Mutations in a nanobody against a rhodanese domain protein

The target was rhodanese domain-containing protein CG4456-like isoform X1 from Daktulosphaira vitifoliae.

Target sequence, possibly one domain of the protein: MIRVITSRFDNYIFSFGSFKFLHCYSTPTNKLKKNYYHLQSARLVFPQAMSSRVMPIMDINYSKLLSLINLKTLIIDVREKEEINSSGTLPNSINIPLKEVDTALSLTDEEFEKQYNVPKPNLIETEIIFSCAAGVRSYKAATIAKGKGFTKIYNYKGGWFEWAKLISK

Starting nanobody, numbered sequentially along the chain: QVQLQESGGGLVEAGGSLRLSCLGSGLFSSLKAVGWFRQAPGKEREFVASIYRKGDFTNYADSVKGRFTISRDNAKNTVYLQMSSLKPEDTAVYYCAGMKGPEFSVWGQGTQVTVSS

This is the structural model for those sequences.
């Protein structure tokens, strides 16, 4: 993800931190003082700007899922292992049953990779798709991930049932 | 009608490699996906890997990810499972299966893989 600090958050809302100091030399001091005080208060509210309140969980459909699979985006299938063992799972996926998602995403990078054989997703850079049978358990899992600070979260709304019906020959 | 026949099983030492083959006959191209499943004695059958006809998308059980590779040769109507870094826990009968509808419904007879320690 490309971020252009001086161009991207120029106006408004942030960016951050250092950007506001650049404006100190060219704008009216009363407005700068007010903005400066606001920024100090806002830092308590935005510990990383990209924390949970900025990034909604995005429901995706079959067509969007296919495009993300072509990009090798990680899928976390939150069905129980018995469901996976009867049907298989989606491309490029790992199985973390819903009840284990909170614990799994709290593991260290080393522990996660040892257990799941893929790198632990990065909070800011890694896109994650959650999937289950029909989109309900996966949305709950996505909510857990959002609460832990993951910022690029998709929920595959149709789930395994839609995938198995729609995947073509 | 589609028929699937596995081959390539056998005895191998831990750390070794084997390649399983699944030869399809009949309407092999009608399958949405081909997969490998395995069953160890006293255990339930479990998913190992699959390859979808669309896009040659693949997926793997967590326990084999990084060690096994599934591939397809359309000219030969064959799907392969290349197994490397084998462990005693990989010992099982391996079944090839085909997905016609939303489930795997066509099954081969299985081939035994035994990994000695």
């Amino acid at each position: 993800m490309i971020r252009v600090i001086t161009s991207r958050f120029d106006n408004y809302i942030f960016s951050f931190g250092s950007f506001k100091f650049l404006h100190c030399y060219s704008t009216p001091t009363n407005k700068l003082k007010k903005n400066y005080y606001h920024l100090q208060s806002a830092r308590l509210v935005f510990p990383q700007a990209m924390s949970s309140r900025v990034m909604p969980i995005m429901d995706i459909n079959y067509s969007k899922l296919l495009s993300l699979i072509n990009l090798k985006t990680l899928i976390i299938d939150v069905r129980e292992k018995e469901e996976i063992n009867s049907s298989g799972t989606l491309p490029n996926s790992i199985n973390i049953p819903l009840k284990e998602v909170d614990t799994a995403l709290s593991l260290t990078d080393e522990e996660f990779e040892k257990q799941y054989n893929v790198p632990k997703p990065n909070l800011i850079e890694t896109e994650i798709i959650f999937s289950c049978a029909a989109g309900v358990r996966s949305y709950k899992a996505a909510t857990i991930a959002k609460g832990k600070g993951f910022t690029k979260i998709y929920n595959y709304k149709g789930g395994w049932f839609e995938w198995a019906k729609l995947i073509s020959k | 009608q589609v028929q699937l026949q596995e081959s390539g099983g056998g005895l191998v030492e831990a750390g070794g490699s084997l390649r399983l083959s699944c030869l399809g006959s009949g309407l092999f191209s009608s399958l949405k996906a081909v997969g490998w499943f395995r069953q160890a004695p006293g255990k339930e059958r479990e998913f190992v890997a699959s390859i979808y006809r669309k896009g040659d998308f693949t997926n793997y059980a967590d326990s084999v990810k990084g060690r096994f590779t599934i591939s397809r040769d359309n000219a030969k109507n064959t799907v392969y499972l290349q197994m490397s870094s084998l462990k005693p826990e990989d010992t099982a009968v391996y079944y090839c299966a085909g997905m016609k509808g939303p489930e795997f419904s066509v099954w081969g007879q299985g081939t035994q893989v035994t990994v000695s320690s």

All structures and binding outcomes described here were predicted by a computational model, and none was measured in an experiment.

The first round tried Phe57Gln in the nanobody's CDR2, and it ranked far worse than the starting design. The phenylalanine had rested against Leu66, Ile69, Asn70, Pro91 and Trp163 of the target, a mostly hydrophobic patch where helical residues met a loop. With glutamine, the model could not place the nanobody with confidence. A flexible polar amide was probably a poor substitute for a broad nonpolar ring on this surface.

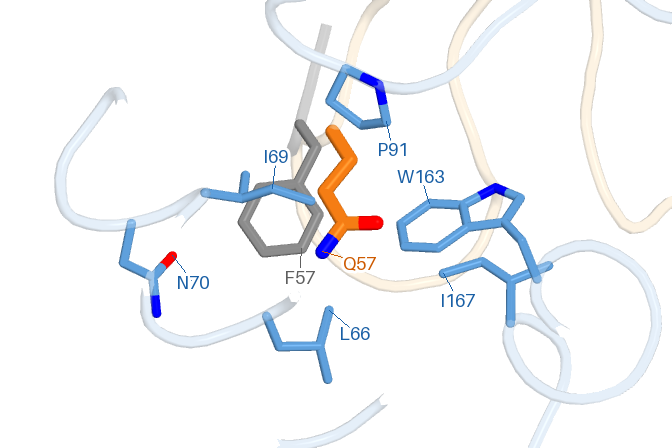
Phe57Gln, with the old side chain in gray, the new one in orange, and target residues Leu66, Ile69, Asn70, Pro91, Trp163 and Ile167 in blue. Each close-up shows one of several predicted models, with close polar atoms joined by dashes; the text counts only contacts that most of the models share.

Pro102Asn, in CDR3, underperformed the starting design in silico. Proline had touched Ala164 in a target helix, and asparagine kept that contact while also reaching the target's Lys165. The contacts therefore did not explain the decline, although proline may have helped to hold the loop in shape or offered a more suitable nonpolar surface.

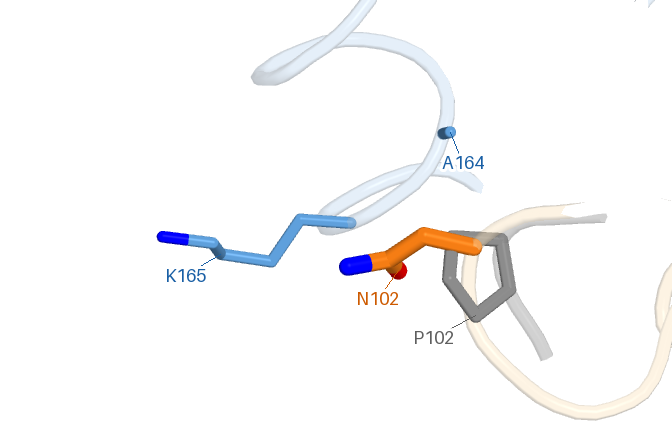
Pro102Asn beside target residues Ala164 and Lys165.

With Tyr52Leu in CDR2, the nanobody was predicted to bind much more weakly. The tyrosine had packed against the target's Pro91, Trp163 and Ile167 while hydrogen bonding to Trp163 and the backbone of Thr89. The leucine variant gave no reliable complex. Leucine is hydrophobic but has neither a ring nor a hydroxyl, so it probably could not supply the same mix of packing and polar bonds.

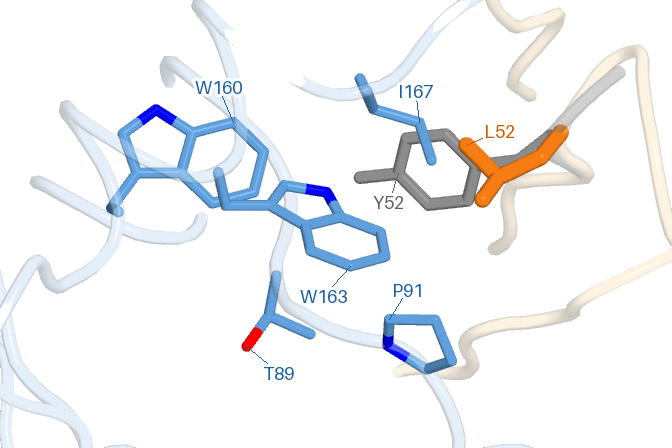
Tyr52Leu laid onto the earlier design's pose, among target residues Thr89, Pro91, Trp160, Trp163 and Ile167.

Round four returned to CDR2 with Phe57Val, which ranked far below the starting design. Its binding arrangement was too uncertain to interpret. Valine kept the position nonpolar, but its short, branched side chain was presumably unable to cover the target patch from Leu66 across to Trp163 as the ring had done.

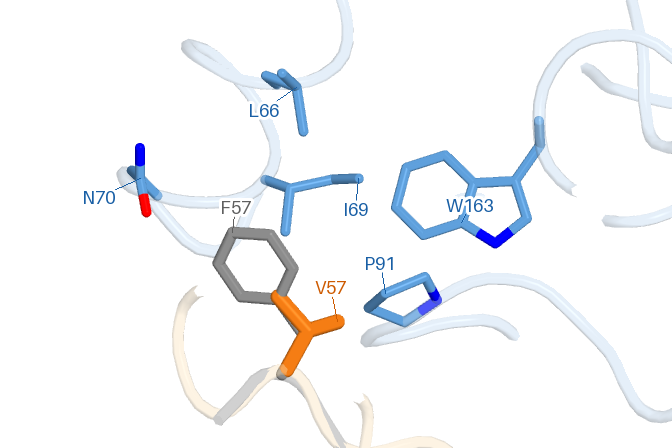
Phe57Val overlaid on the earlier pose, with target residues Leu66, Ile69, Asn70, Pro91 and Trp163.

Asn59Trp, also in CDR2, outperformed the starting design in silico and became the best design so far. Asparagine had lain against the target loop at Thr89 and Leu90, with a hydrogen bond to the Thr89 backbone. Tryptophan spread over the target's Ile84, Thr89 and Ser93 and hydrogen bonded to both the backbone and the side chain of Ser93. Meanwhile, the nanobody's Lys65 lost its own bond to that backbone. The indole's reach and new polar contacts may have outweighed what was given up.

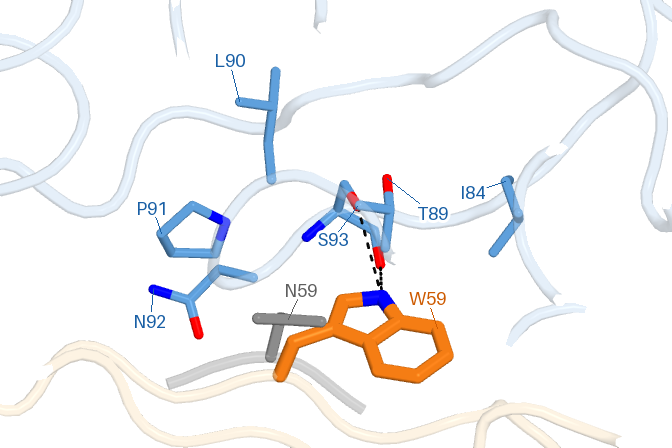
Asn59Trp near target residues Ile84, Thr89, Leu90, Pro91, Asn92 and Ser93.

Adding Thr58Phe at the neighboring CDR2 position made the Trp59 design rank far worse. Thr58 had shared a backbone-to-backbone hydrogen bond with the target's Asn92, and the variant had no dependable pose. Since that bond did not involve the side chain, the effect was probably indirect. Threonine favors an extended backbone, and replacing it with a bulky ring may have disturbed the segment carrying the nanobody's Phe57 and Trp59.

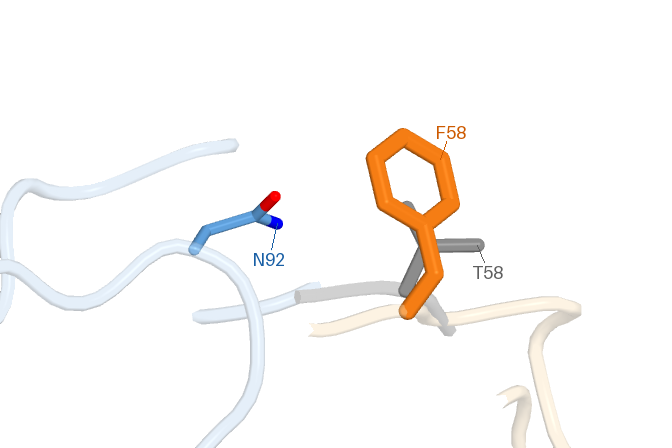
Thr58Phe next to the target's Asn92.

Round seven combined CDR1 and CDR2 mutations in Ser30His + Phe57Pro, and predicted binding was much weaker than for the best design so far. Ser30 had only grazed the target's Lys169, whereas Phe57 had covered the hydrophobic patch. No convincing complex emerged. Proline removes the aromatic ring and restricts the backbone, which made it the likelier cause, but neither mutation was tested alone.

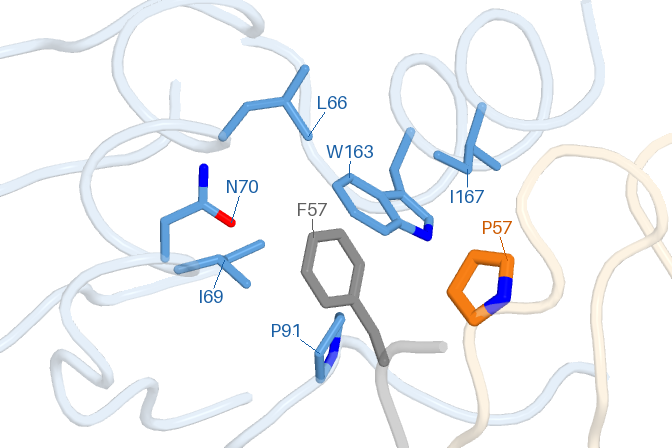
Phe57Pro with target residues Leu66, Ile69, Asn70, Pro91, Trp163 and Ile167.

Phe57Leu underperformed the Trp59 design by a wide margin in silico. The CDR2 ring's contacts with the target's Leu66, Ile69, Asn70, Pro91 and Trp163 gave way to an uncertain placement of the whole nanobody. Leucine is closer to phenylalanine in size than valine is, so this result suggested that the patch needed the ring's flat shape as well as its hydrophobicity.

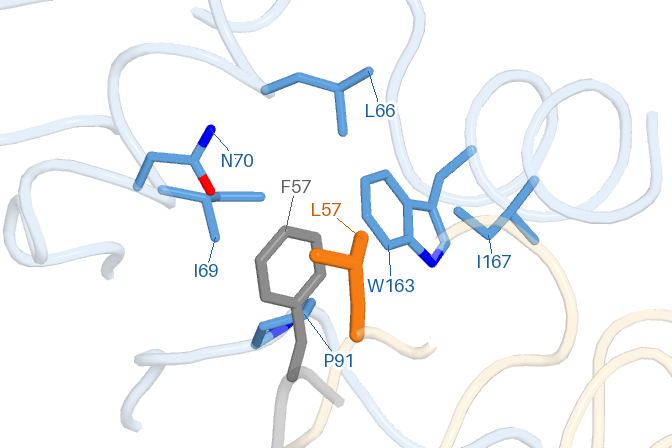
Phe57Leu among the target's Leu66, Ile69, Asn70, Pro91, Trp163 and Ile167.

Next came Tyr52Thr in CDR2, which ranked far worse than the best design so far. The model settled on no trustworthy binding mode. Threonine retained a hydroxyl but held it close to the main chain, probably too far away to reproduce tyrosine's bonds to the target's Thr89 and Trp163. It also offered little surface to replace the ring against Pro91 and Ile167.

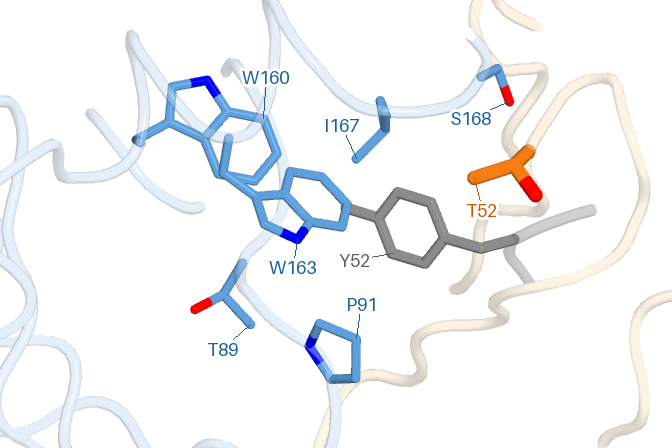
Tyr52Thr with target residues Thr89, Pro91, Trp160, Trp163, Ile167 and Ser168.

Round ten paired two CDR3 mutations, Pro102Phe + Glu103Lys, and the variant was predicted to bind more tightly than the Trp59 design. Where proline had touched only the target's Ala164, Phe102 lay against Phe161, Ala164 and Lys165, and its backbone hydrogen bonded to Trp160. Glu103 had made no consistent contact, whereas Lys103 reached the target's Ser87.

Elsewhere, the nanobody's Phe104 gained a backbone-to-backbone bond with target Ser86, its Lys32 met Ser168, and its Tyr52 met Trp160. In exchange, nanobody Lys32 lost a bond to the backbone of target Lys165, and Arg53 and Lys54 lost their packing against the target's Lys169 and Leu66, respectively. Broader coverage of the target helix plausibly helped, but the gain could not be assigned to either mutation alone. Both were carried forward with Trp59.

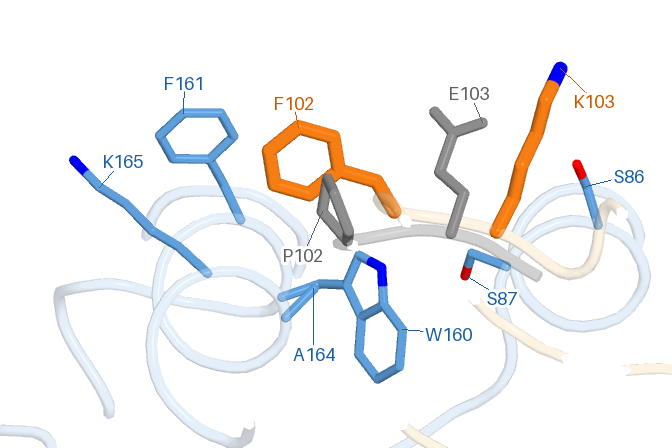
Pro102Phe + Glu103Lys with target residues Ser86, Ser87, Trp160, Phe161, Ala164 and Lys165.

On this new background, Gly101Arg in CDR3 ranked far worse. Glycine had only brushed the target's Ala164, and the arginine variant could not be positioned reliably. So slight a contact did not account for the drop. The loop may have depended on backbone angles that glycine adopts easily, or lacked room for a long, charged side chain.

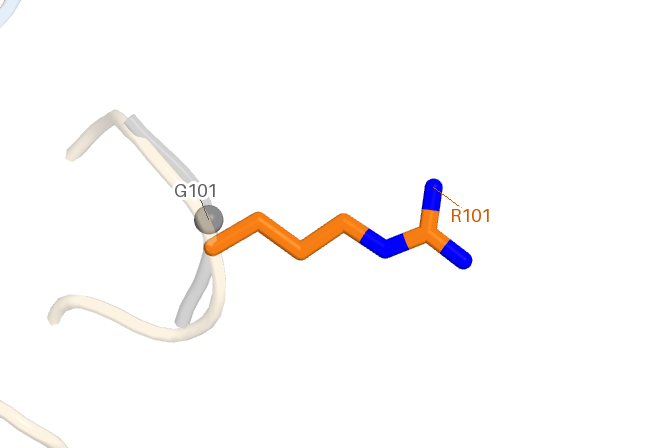
Gly101Arg laid onto the earlier pose, with no target residue close enough to be drawn.

Thr58Asp, in CDR2, was predicted to bind much more weakly than the best design so far. Threonine's contact had again been a main-chain hydrogen bond with the target's Asn92, and aspartate left the complex unresolved. A large aromatic residue and a small acidic one had now both fared badly here, consistent with a structural role for threonine's branched side chain.

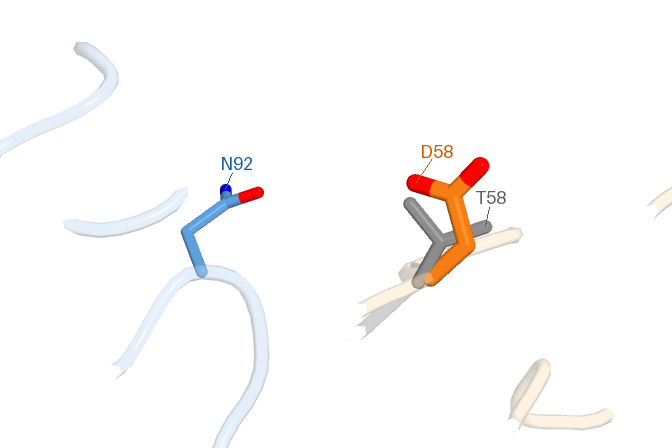
Thr58Asp overlaid on the earlier pose, beside the target's Asn92.

In round thirteen, the CDR2 mutation Lys54Ile heavily underperformed in silico. Isoleucine touched the target's Ile167 just as lysine had, and the losses appeared at other positions. The nanobody's Tyr52 lost its packing against target Trp160 and its hydrogen bond to Trp163, while framework residue Phe47 no longer packed against target Asn85. A branched side chain may have shifted CDR2 enough to disturb the tyrosine, even though the local contact survived.

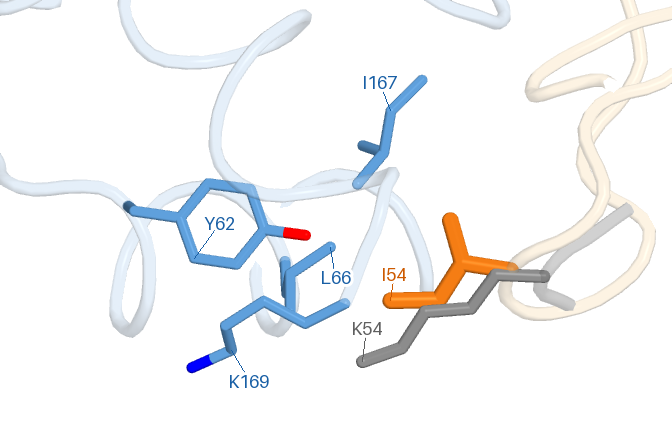
Lys54Ile near target residues Tyr62, Leu66, Ile167 and Lys169.

Tyr52Leu was then tried again, now alongside Trp59, Phe102 and Lys103, and it ranked far worse than the best design so far. Here the tyrosine had contacted the target's Pro91, Trp160, Trp163 and Ile167, with hydrogen bonds to Trp163 and the Thr89 backbone. Leucine once more yielded no credible pose, suggesting that the gains elsewhere had not made this CDR2 residue dispensable.

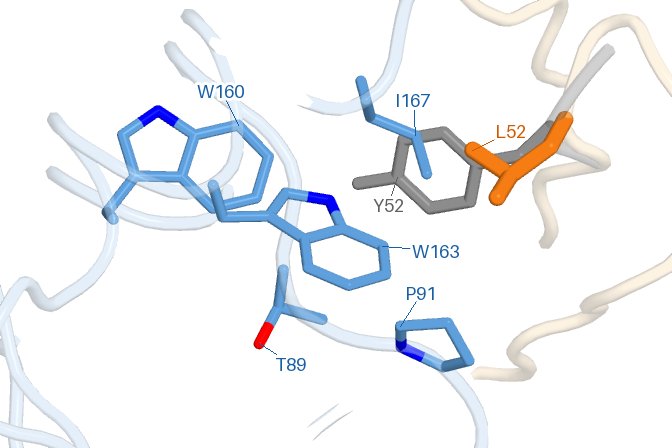
Tyr52Leu superimposed on the earlier pose, with the target's Thr89, Pro91, Trp160, Trp163 and Ile167.

Phe57His in CDR2 led to much weaker predicted binding. Phenylalanine had been seated against the target's Leu66, Ile69, Pro91 and Trp163, and with histidine the model was unsure where the nanobody belonged. Histidine preserved a flat aromatic ring, but a smaller and more polar one. Taken with the other replacements, this implied that size, shape and nonpolar character mattered together.

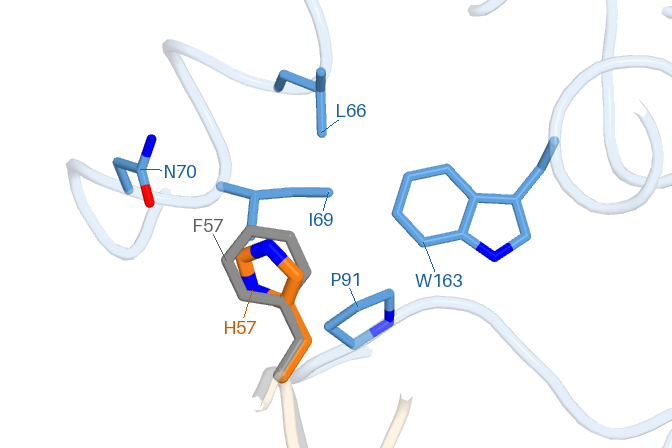
Phe57His laid onto the earlier pose, with target residues Leu66, Ile69, Asn70, Pro91 and Trp163.

Phe28Tyr + Trp59Asn, a CDR1 mutation joined to a CDR2 reversion, ranked far below the best design so far. Position 28 made no stable target contact with either residue. Trp59 had touched the target's Thr89 and Ser93 and bonded to the Ser93 backbone, whereas Asn59 lay against Thr89, Leu90 and Pro91 without a hydrogen bond.

The nanobody's Glu44 also came near the target's Glu82, a potentially repulsive pairing, and its Lys32, Phe47 and Tyr52 lost packing against target Ile167, Asn85 and Trp160, respectively. New contacts from the backbone of nanobody Arg45 to target Asn85, and from Phe57 to target Ile167, apparently did not compensate. The reversion was the more plausible cause, although an effect of Tyr28 could not be excluded.

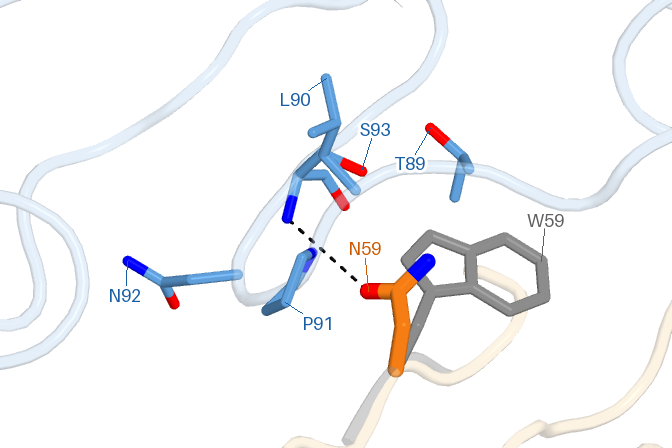
Trp59Asn beside target residues Thr89, Leu90, Pro91, Asn92 and Ser93.

Trp59Ser, at the same CDR2 position, ranked better than the best design so far and was kept. Serine gave up tryptophan's contacts with the target's Ser93, stayed against Thr89, and hydrogen bonded to the backbones of Thr89 and Leu90. The nanobody's Lys54, Phe57 and Asp62 gained packing against target Lys169, Ile167 and Ile94, respectively. Its Lys32 and Phe47 lost packing against target Ile167 and Asn85, and its Thr58 lost the bond to Asn92. Since both a larger and a smaller residue had improved the design here, hydrogen bond geometry probably mattered more than bulk.

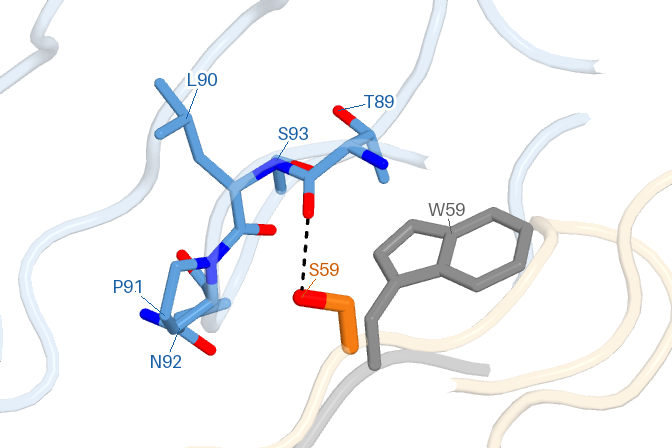
Trp59Ser beside target residues Thr89, Leu90, Pro91, Asn92 and Ser93.

The best design overall carried Asn59Ser + Pro102Phe + Glu103Lys. It ranked far better than the starting nanobody, and its interface was predicted with confidence.

Final sequence: QVQLQESGGGLVEAGGSLRLSCLGSGLFSSLKAVGWFRQAPGKEREFVASIYRKGDFTSYADSVKGRFTISRDNAKNTVYLQMSSLKPEDTAVYYCAGMKGFKFSVWGQGTQVTVSS

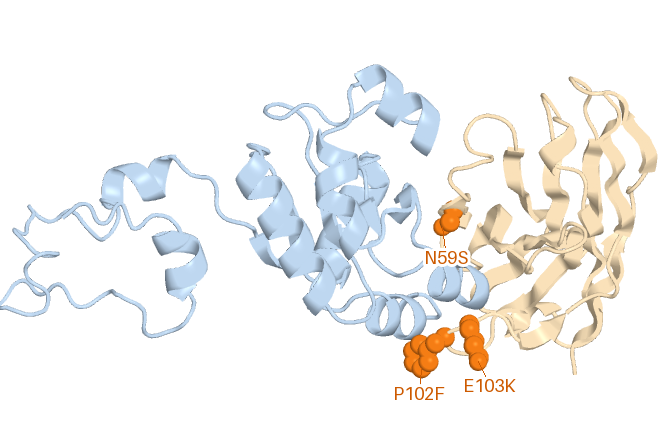
The whole final complex, with the target in pale blue, the nanobody in pale orange, and its Ser59, Phe102 and Lys103 side chains as orange spheres.

Above all, the predictions favored keeping two aromatic residues in CDR2. Phe57 supplied a large nonpolar ring for the target patch around Leu66, Ile69, Pro91 and Trp163, while Tyr52 combined ring packing with hydrogen bonds to the target's Thr89 and Trp163. At nanobody position 59 they favored a side chain able to bond to the target backbone between Thr89 and Ser93, with serine the best of those tried. In CDR3 they favored Phe102 and Lys103 as a pair, placing a ring against the target helix at Phe161 and a long, basic side chain beside Ser87. The nanobody's framework also contributed to the final model, through a salt bridge from Glu46 to target Lys81 and contacts from Phe37, Phe47, Asp62 and Lys65, though none of these was varied.

The predictions disfavored smaller, aliphatic or more polar replacements for the nanobody's Tyr52 and Phe57, along with isoleucine at 54 and asparagine at 102. They also favored leaving its Thr58 and Gly101 in place: both made little contact with the target, yet every replacement tried ranked far worse.